The binder, a nanobody, covered a surface of glutathione-dependent formaldehyde-activating enzyme (GFA) built mostly from strands and loops. It included a hydrophobic patch, a methionine-rich stretch, some basic side chains beside a polar loop, and the C-terminal tail. All structures and binding effects described here were predicted by computation, and none was measured.

Target sequence: MKSPMTGGCLCGAVRYEASGQPAMQGVCHCRNCQKQAGTAFSMIVGVPEAAVTVSGTPATYIDHGESGNEVRREFCATCGSPLFSKVAAMPGMVFIKAGTLDDTSGFAPAFQVWAKSRQDWIDLGAVPAFDTNPG

Starting nanobody: QVQLVESGGALVQPGGSLRLSCAASGFTVRSYFMRWYRQAPGKEREWVAGIFANTDVTSYEDSVKGRFTISRDDARNTVYLQMNSLKPEDTAVYYCAKLDMITVEDYENYWGQGTQVTVSS

The two are predicted to dock like this:
């Protein structure tokens, strides 16, 4: 990934810059991720929150995972683009929706989870896959 | 069997230093997000520092930045918290945590038993 990573929503009302390299890059096929992202699967880049500078003010949807832990899903109130997730169980971390990056050429997921929910036409090749999660 | 055993907690004077250890068994610490939390009497458990799976990327709560350093020793399967310039408000039970992934955005903590740090003159 090029540093800093830059990106934003479709309409430009919310922009961000993240310094350093991602701590995590992954894909999730679960049905909630499919619905939330509006795609066949979600692609996320995890970075320390302190490394991210945001201009504009995203709207927030308060969600909960299967664990019961809060997931704060941030999106552009103007255009609807999903941008960030902030997870109560992992303070200090921001999950960026990788499709919002200006330069997506460096996205290299290390894993895919919930492959049992993967849409049949999707093939992510050699990316390590877990039926549900690695635990 | 997953186990986390914290050690190194002690009574120390303000301005002093301690190094906490979290010895893990039953899993490889490098493969998981590992974190330190602390809980002062009468307060909620709060996040202190984290080290990300398969990388040397770290993160810190604002009040400990520049004073605390989280690190990992893969050969010993152990996570450390180096605490410098200790203040009375750092007094707490410190817990090591392994983050179990449920989805890419949904996690649970597996907690150790904790180690007491007391900063007083």
């Amino acid at each position: 990934m090029k540093s800093p990573m830059t990106g934003g929503c479709l309409c430009g009302a919310v922009r961000y810059e993240a310094s350093g390299q991602p701590a995590m890059q992954g894909v999730c096929h679960c049905r909630n991720c499919q619905k939330q992202a509006g795609t066949a699967f979600s692609m996320i880049v995890g970075v320390p929150e302190a490394a991210v500078t945001v201009s504009g003010t995203p709207a927030t949807y308060i969600d909960h995972g299967e664990s019961g832990n809060e997931v704060r899903r941030e999106f552009c109130a103007t255009c609807g683009s999903p941008l960030f997730s902030k997870v109560a169980a992992m303070p200090g971390m921001v999950f960026i929706k990788a499709g919002t990056l200006d330069d997506t050429s460096g996205f290299a997921p290390a894993f895919q989870v919930w492959a049992k929910s993967r849409q049949d036409w999707i093939d992510l090749g050699a990316v390590p896959a877990f039926d549900t999660n690695p635990g | 069997q997953v186990q986390l055993v914290e050690s190194g907690g002690a009574l120390v004077q303000p301005g002093g230093s301690l190094r906490l250890s979290c010895a893990a068994s039953g899993f490889t610490v490098r493969s998981y997000f590992m974190r330190w939390y602390r809980q002062a009497p009468g307060k909620e458990r709060e996040w202190v520092a984290g080290i990300f799976a398969n990388t040397d990327v770290t993160s810190y709560e604002d009040s400990v930045k520049g004073r605390f350093t989280i690190s990992r020793d893969d050969a010993r399967n152990t996570v450390y918290l180096q605490m410098n310039s200790l203040k009375p408000e750092d007094t707490a039970v410190y817990y090591c945590a392994k983050l179990d992934m449920i989805t890419v955005e949904d996690y649970e903590n597996y907690w150790g038993q904790g180690t007491q740090v007391t900063v007083s003159s």

Numbering runs sequentially along each chain and follows no antibody scheme. In the starting design, the first baseline, CDR3 residues L99 to E108 made most of the contacts. Binder F33 and R35 in CDR1 and Y37 and W47 in the framework met the target's A89–G92 loop, while CDR2 lay against target A23.

## Mutant 1: V104→I

Binder V104, in CDR3, sat against target M24, C28, I44 and F111. Changing it to isoleucine was predicted to strengthen binding, and this mutant became the baseline. I104 kept those partners and also reached target G26 and V27. The extra carbon probably filled the hydrophobic patch more completely while preserving valine's branched shape.

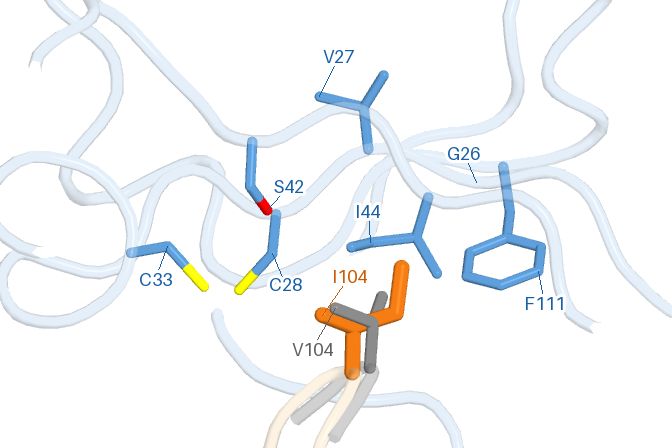
V104→I near target G26, V27, C28, I44 and F111, with the old side chain gray, the new one orange and target residues blue. Dashes in these pictures mark polar contacts in a single prediction; the text goes by what most predictions agree on, which may be fewer bonds.

## Mutant 2: I104→S

Serine replaced the isoleucine that spanned target M24, G26, V27, C28, I44 and F111. The mutant was expected to be a much weaker binder and was dropped. S104 reached only target C28 and I44, and binder M101 lost its backbone hydrogen bond to target G135. A small polar group likely left the patch underfilled and loosened the neighbouring part of CDR3.

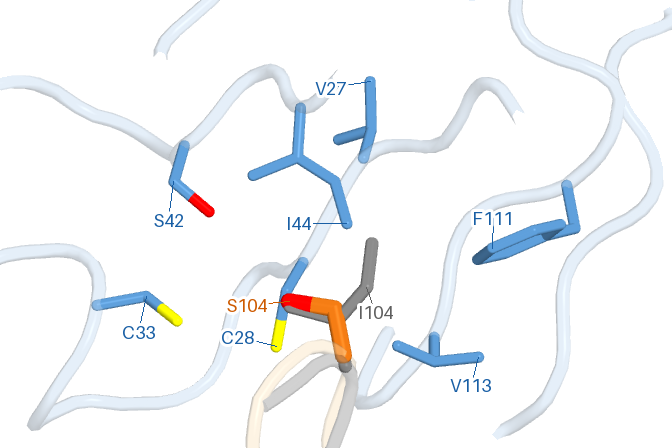
I104→S among target V27, C28, I44 and F111.

## Mutant 3: D100→E + T103→Y

In CDR3, D100 touched the target's terminal G135, and T103 rested on target C30 and W114. Together the edits were predicted to weaken binding greatly, so the baseline stood. No reliable bound arrangement emerged. Tyrosine may have been too bulky for this spot, but its effect could not be separated from that of the longer acid.

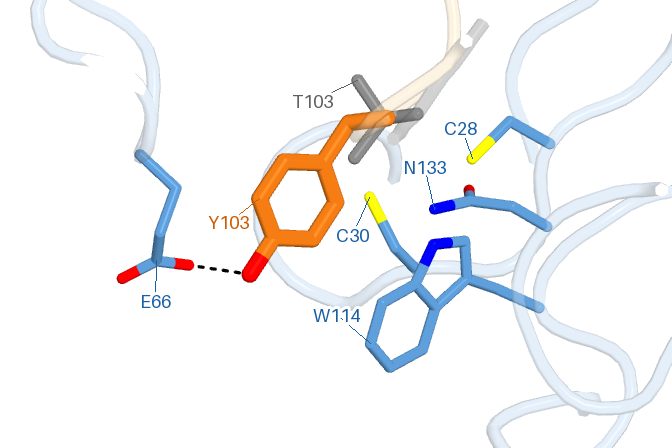
T103→Y beside target C28, C30, E66 and W114.

## Mutant 4: E105→M

Binder E105, in CDR3, formed salt bridges with target R73 and K97, hydrogen-bonded to target S85 and lay against target F95. With methionine there, predicted binding was far weaker, and glutamate stayed. The mutant could not be placed on the target with confidence. Methionine has similar reach but no charge, so it presumably left the basic residues without a partner.

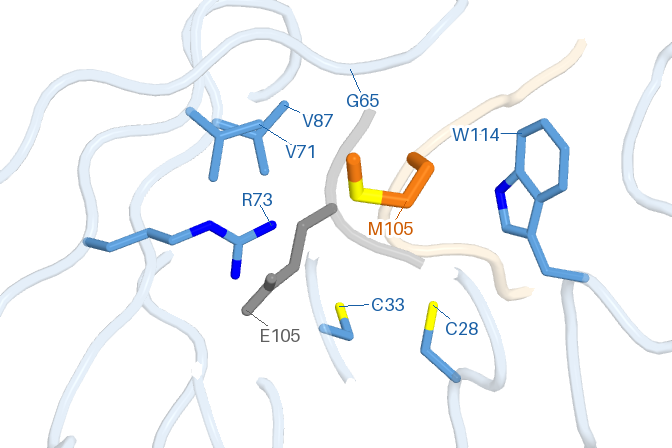
E105→M near target V71, R73 and V87.

## Mutant 5: Y107→V

Y107 in CDR3 leaned on target M90 and F95, while its backbone hydrogen-bonded to target N69. Valine was predicted to weaken binding sharply and was not kept. The model left the new contacts uncertain. Since valine offers the same backbone groups, losing the ring's reach and broad packing surface was the likelier cause.

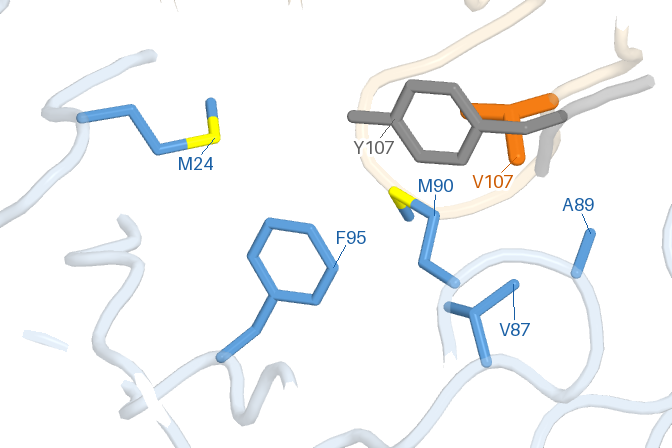
Y107→V facing target V87, A89, M90 and F95.

## Mutant 6: D106→H

D106 tied CDR3 to the target's polar loop, touching G65 and hydrogen-bonding to the E66 and S67 backbone and the S67 side chain. The histidine mutant was expected to be a far weaker binder, leaving the baseline unchanged. It settled into no trustworthy pose. A compact carboxylate is well suited to accepting hydrogen bonds from a loop, and a larger ring probably could not copy that geometry.

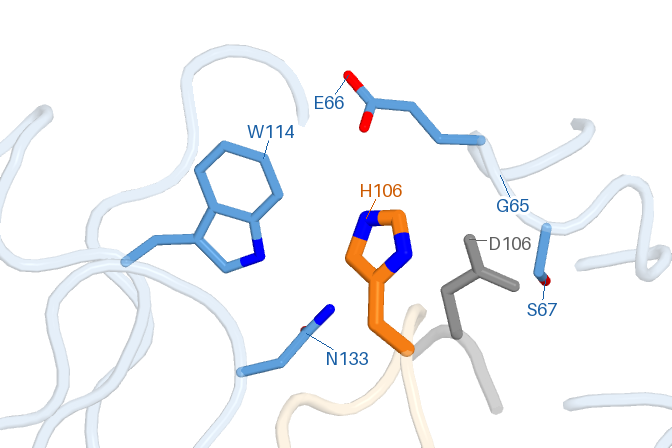
D106→H at target G65, E66 and S67.

## Mutant 7: I104→A

This edit trimmed binder I104, which covered the hydrophobic patch around target M24, I44 and F111, to a methyl group. Binding was predicted to weaken, and isoleucine remained. Like serine, alanine touched only target C28 and I44, and the bond from binder M101 to target G135 disappeared. The milder penalty than with serine suggested that lost volume hurt and added polarity hurt further.

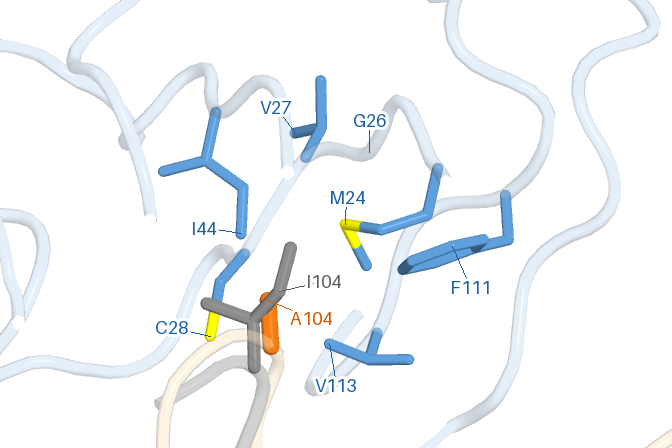
I104→A among target M24, C28, I44 and F111.

## Mutant 8: T103→D

Aspartate took the place of binder T103, which lay on target C30 and W114. This mutant was expected to be a stronger binder and became the baseline. D103 had the same partners and gained no salt bridge. Elsewhere, binder F52 picked up target P48, while binder Y32 and M101 lost hydrogen bonds to the target's tail. These contacts did not explain the gain.

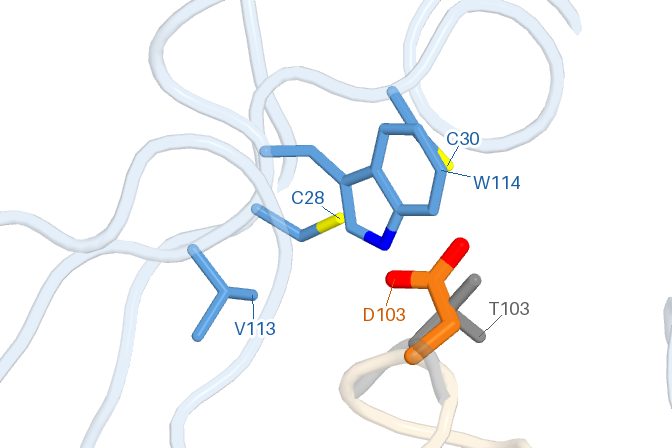
T103→D next to target C30 and W114.

## Mutant 9: D106→S + E108→H

Both CDR3 acids met the polar loop: D106 hydrogen-bonded to target E66 and S67, and E108 rested against target S67. Replacing them was predicted to weaken binding severely, and neither edit was kept. The resulting complex was too uncertain to interpret. Given mutant 6, loss of the D106 hydrogen bonds was a plausible cause, although the histidine may have contributed.

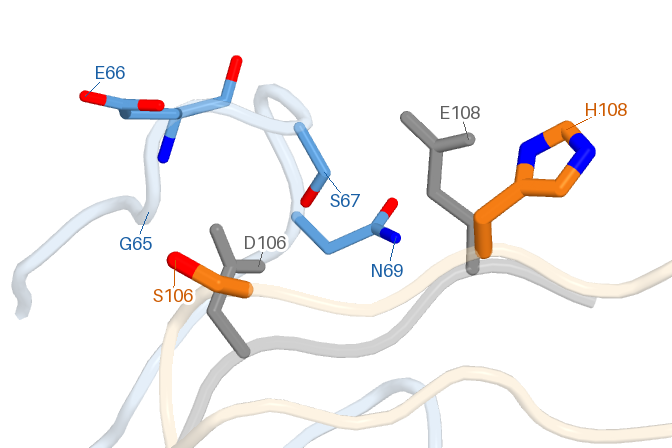
D106→S + E108→H, laid onto the earlier design's pose, with target G65, E66, S67 and N69.

## Mutant 10: A53→L + N54→G

In CDR2, A53 only grazed target A23, and N54 had no lasting contact with the target. The pair was expected to give a weaker binder and was set aside. L53 reached target M24, while G54 still had no steady partner. Glycine may have made the loop too flexible, or leucine may have fitted awkwardly; the contacts did not say which, if either.

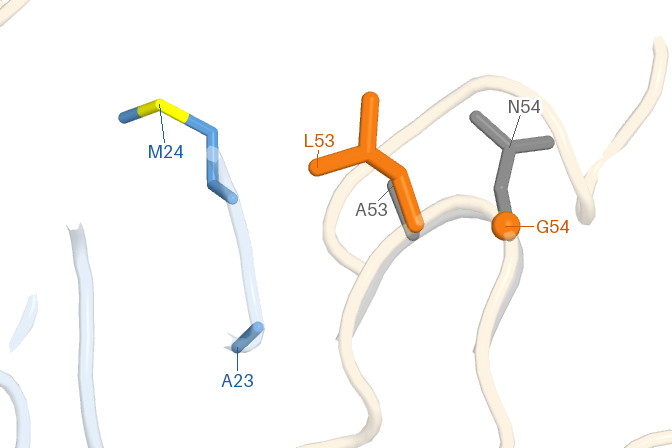
A53→L + N54→G near target A23 and M24.

## Mutant 11: F52→Y + V57→I

Also in CDR2, F52 touched target A23, P48 and M93, and V57 touched target A23 and P48. These edits were predicted to strengthen binding, and both entered the baseline. Y52 stayed on target A23 and M93, gave up P48 and added a hydrogen bond to the target's G92 backbone. I57 kept valine's partners. The new bond, fuller packing by isoleucine, or both could have been responsible.

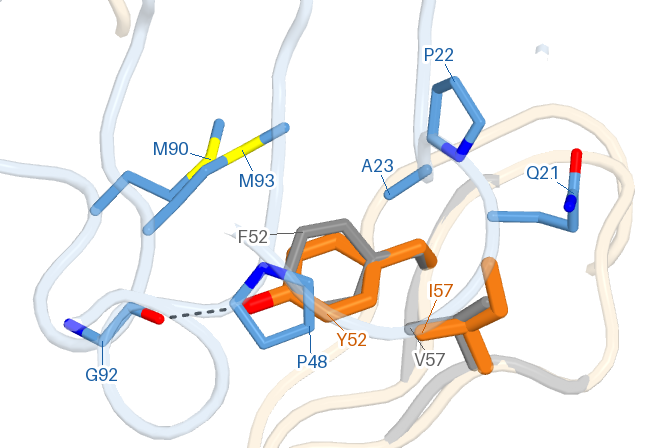
F52→Y + V57→I with target A23, P48, G92 and M93.

## Mutant 12: Y32→F

Binder Y32, in CDR1, brushed target P134 and G135. Removing its hydroxyl was predicted to weaken binding, so tyrosine stayed. F32 lay against target G135, and the contacts offered no clear explanation. Y32 had hydrogen-bonded to the target's P134 backbone in some earlier models, hinting at a use for the hydroxyl, but this baseline lacked that bond.

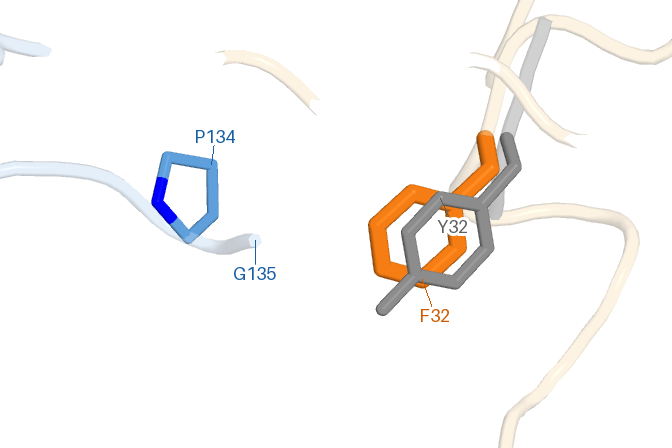
Y32→F beside target P134 and G135.

## Mutant 13: E108→K

This edit reversed the charge of binder E108, which rested on target S67. Predicted binding was essentially unchanged, and the baseline kept glutamate. K108 only skimmed target N69, while binder N109 gained a hydrogen bond to the target's A89 backbone. The acid at 108 thus seemed dispensable, which pointed further toward D106 as the problem in mutant 9.

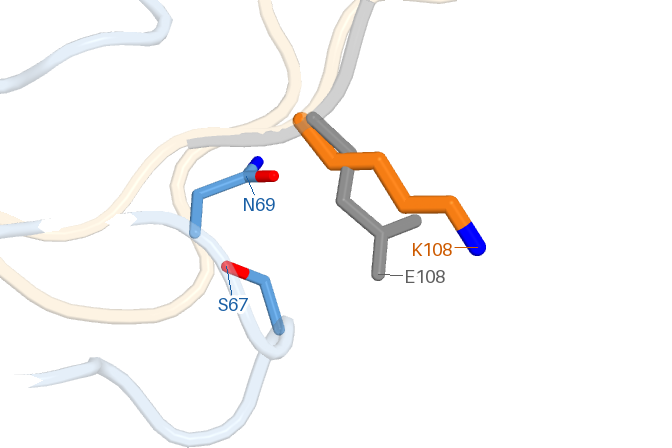
E108→K near target S67 and N69.

## Mutant 14: Y52→W

Binder Y52 sat on target A23 and M93 and hydrogen-bonded to the backbone of target G92. Tryptophan was expected to make a much weaker binder and was discarded. W52 spread onto target M24, G46, M90 and F95 as well, but lost the hydrogen bond. Phenylalanine had managed without that bond, so crowding by the larger ring was probably part of the cost.

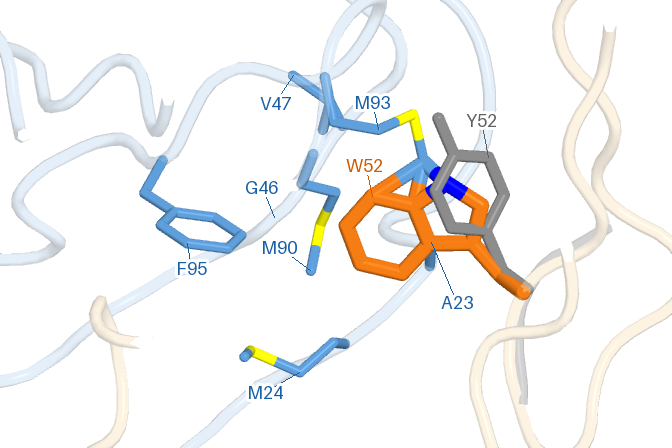
Y52→W among target A23, M24, M90, M93 and F95.

## Mutant 15: F33→P

F33 in CDR1 lay across target M24, M90 and M93. Proline was predicted to leave binding about the same and was not carried forward. P33 retained only target M90. The ring may have contributed less than its contacts implied, or proline's rigidity may have offset the lost packing.

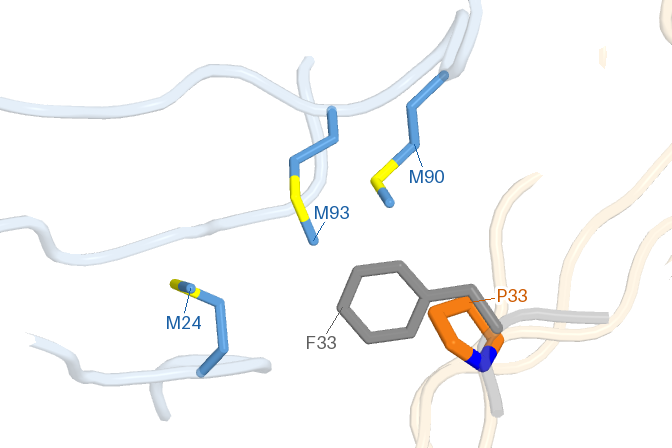
F33→P against target M24, M90 and M93.

## Mutant 16: I57→V + D103→G

Binder I57 touched target A23 and P48, and binder D103 touched target C30 and W114. Shrinking both was predicted to weaken binding greatly, so the baseline held. No dependable pose was found. Valine had served at 57 in earlier baselines, making glycine the likelier culprit, perhaps through lost packing and a floppier CDR3, though it was never tested alone.

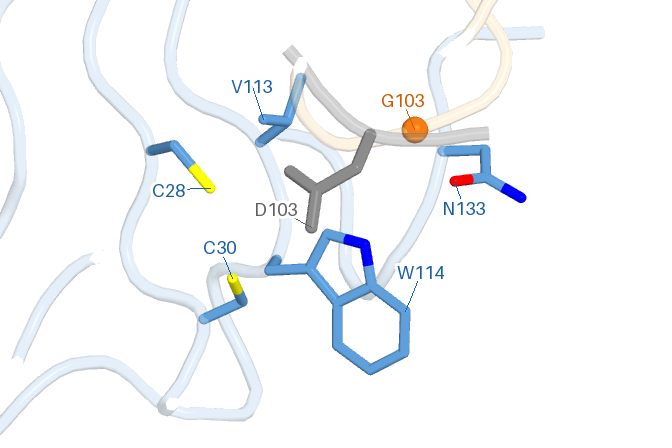
D103→G near target C28, C30 and W114.

## Mutant 17: L99→A + D103→R

In CDR3, L99 leaned on target M90, and D103 on target C30 and W114. The mutant was expected to be a weaker binder and was not adopted. R103 kept those partners and added a salt bridge to target E66. However, A99 hardly reached target M90, and hydrogen bonds from binder R35 to target P91 and from binder Y37 to target A89 were lost, with R35 bonding to A89 instead. Disturbance along that loop may have outweighed the salt bridge, but neither edit was isolated.

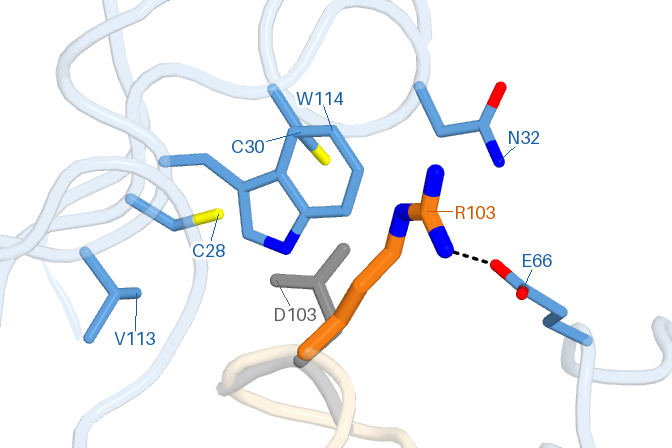
D103→R with target C30, E66 and W114.

## The resulting design and what GFA favors

The best design was mutant 11, carrying F52→Y + V57→I + T103→D + V104→I. It was expected to be a much stronger binder than the starting nanobody, and its interface was modelled with confidence.

Final sequence: QVQLVESGGALVQPGGSLRLSCAASGFTVRSYFMRWYRQAPGKEREWVAGIYANTDITSYEDSVKGRFTISRDDARNTVYLQMNSLKPEDTAVYYCAKLDMIDIEDYENYWGQGTQVTVSS

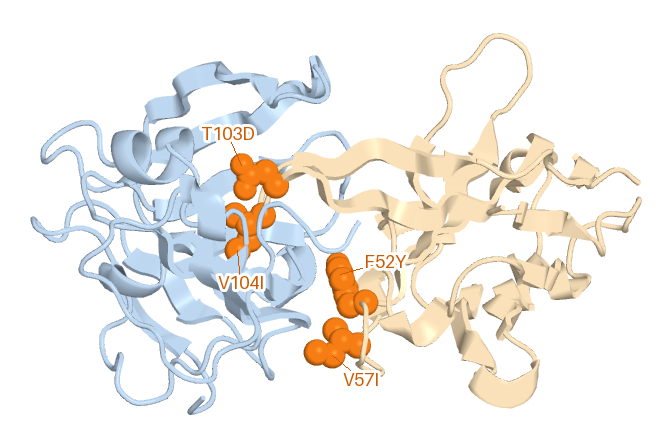
The whole final complex, with the target pale blue, the binder pale orange and side chains that differ from the start as orange spheres.

The predictions favored an interface carried by CDR3. At binder position 104 they preferred a hydrophobic side chain large enough to fill the patch around target C28, I44 and F111, with isoleucine the best tried. They also favored glutamate at 105 facing target R73 and K97, aspartate at 106 for the target's G65–S67 loop, and tyrosine at 107 over target M90 and F95. Aspartate beat threonine at 103 for reasons that remained unclear.

Outside CDR3, the predictions favored binder Y52 and I57 as a pair, and tyrosine over phenylalanine at 32. Binder positions 33 and 108 each tolerated a drastic substitution. The changes to avoid were shrinking 104 or 107, replacing the acids at 105 and 106, and putting tryptophan at 52. Touching more of the target did not by itself improve predicted binding, which appeared to depend on matching each side chain's size and polarity to its site.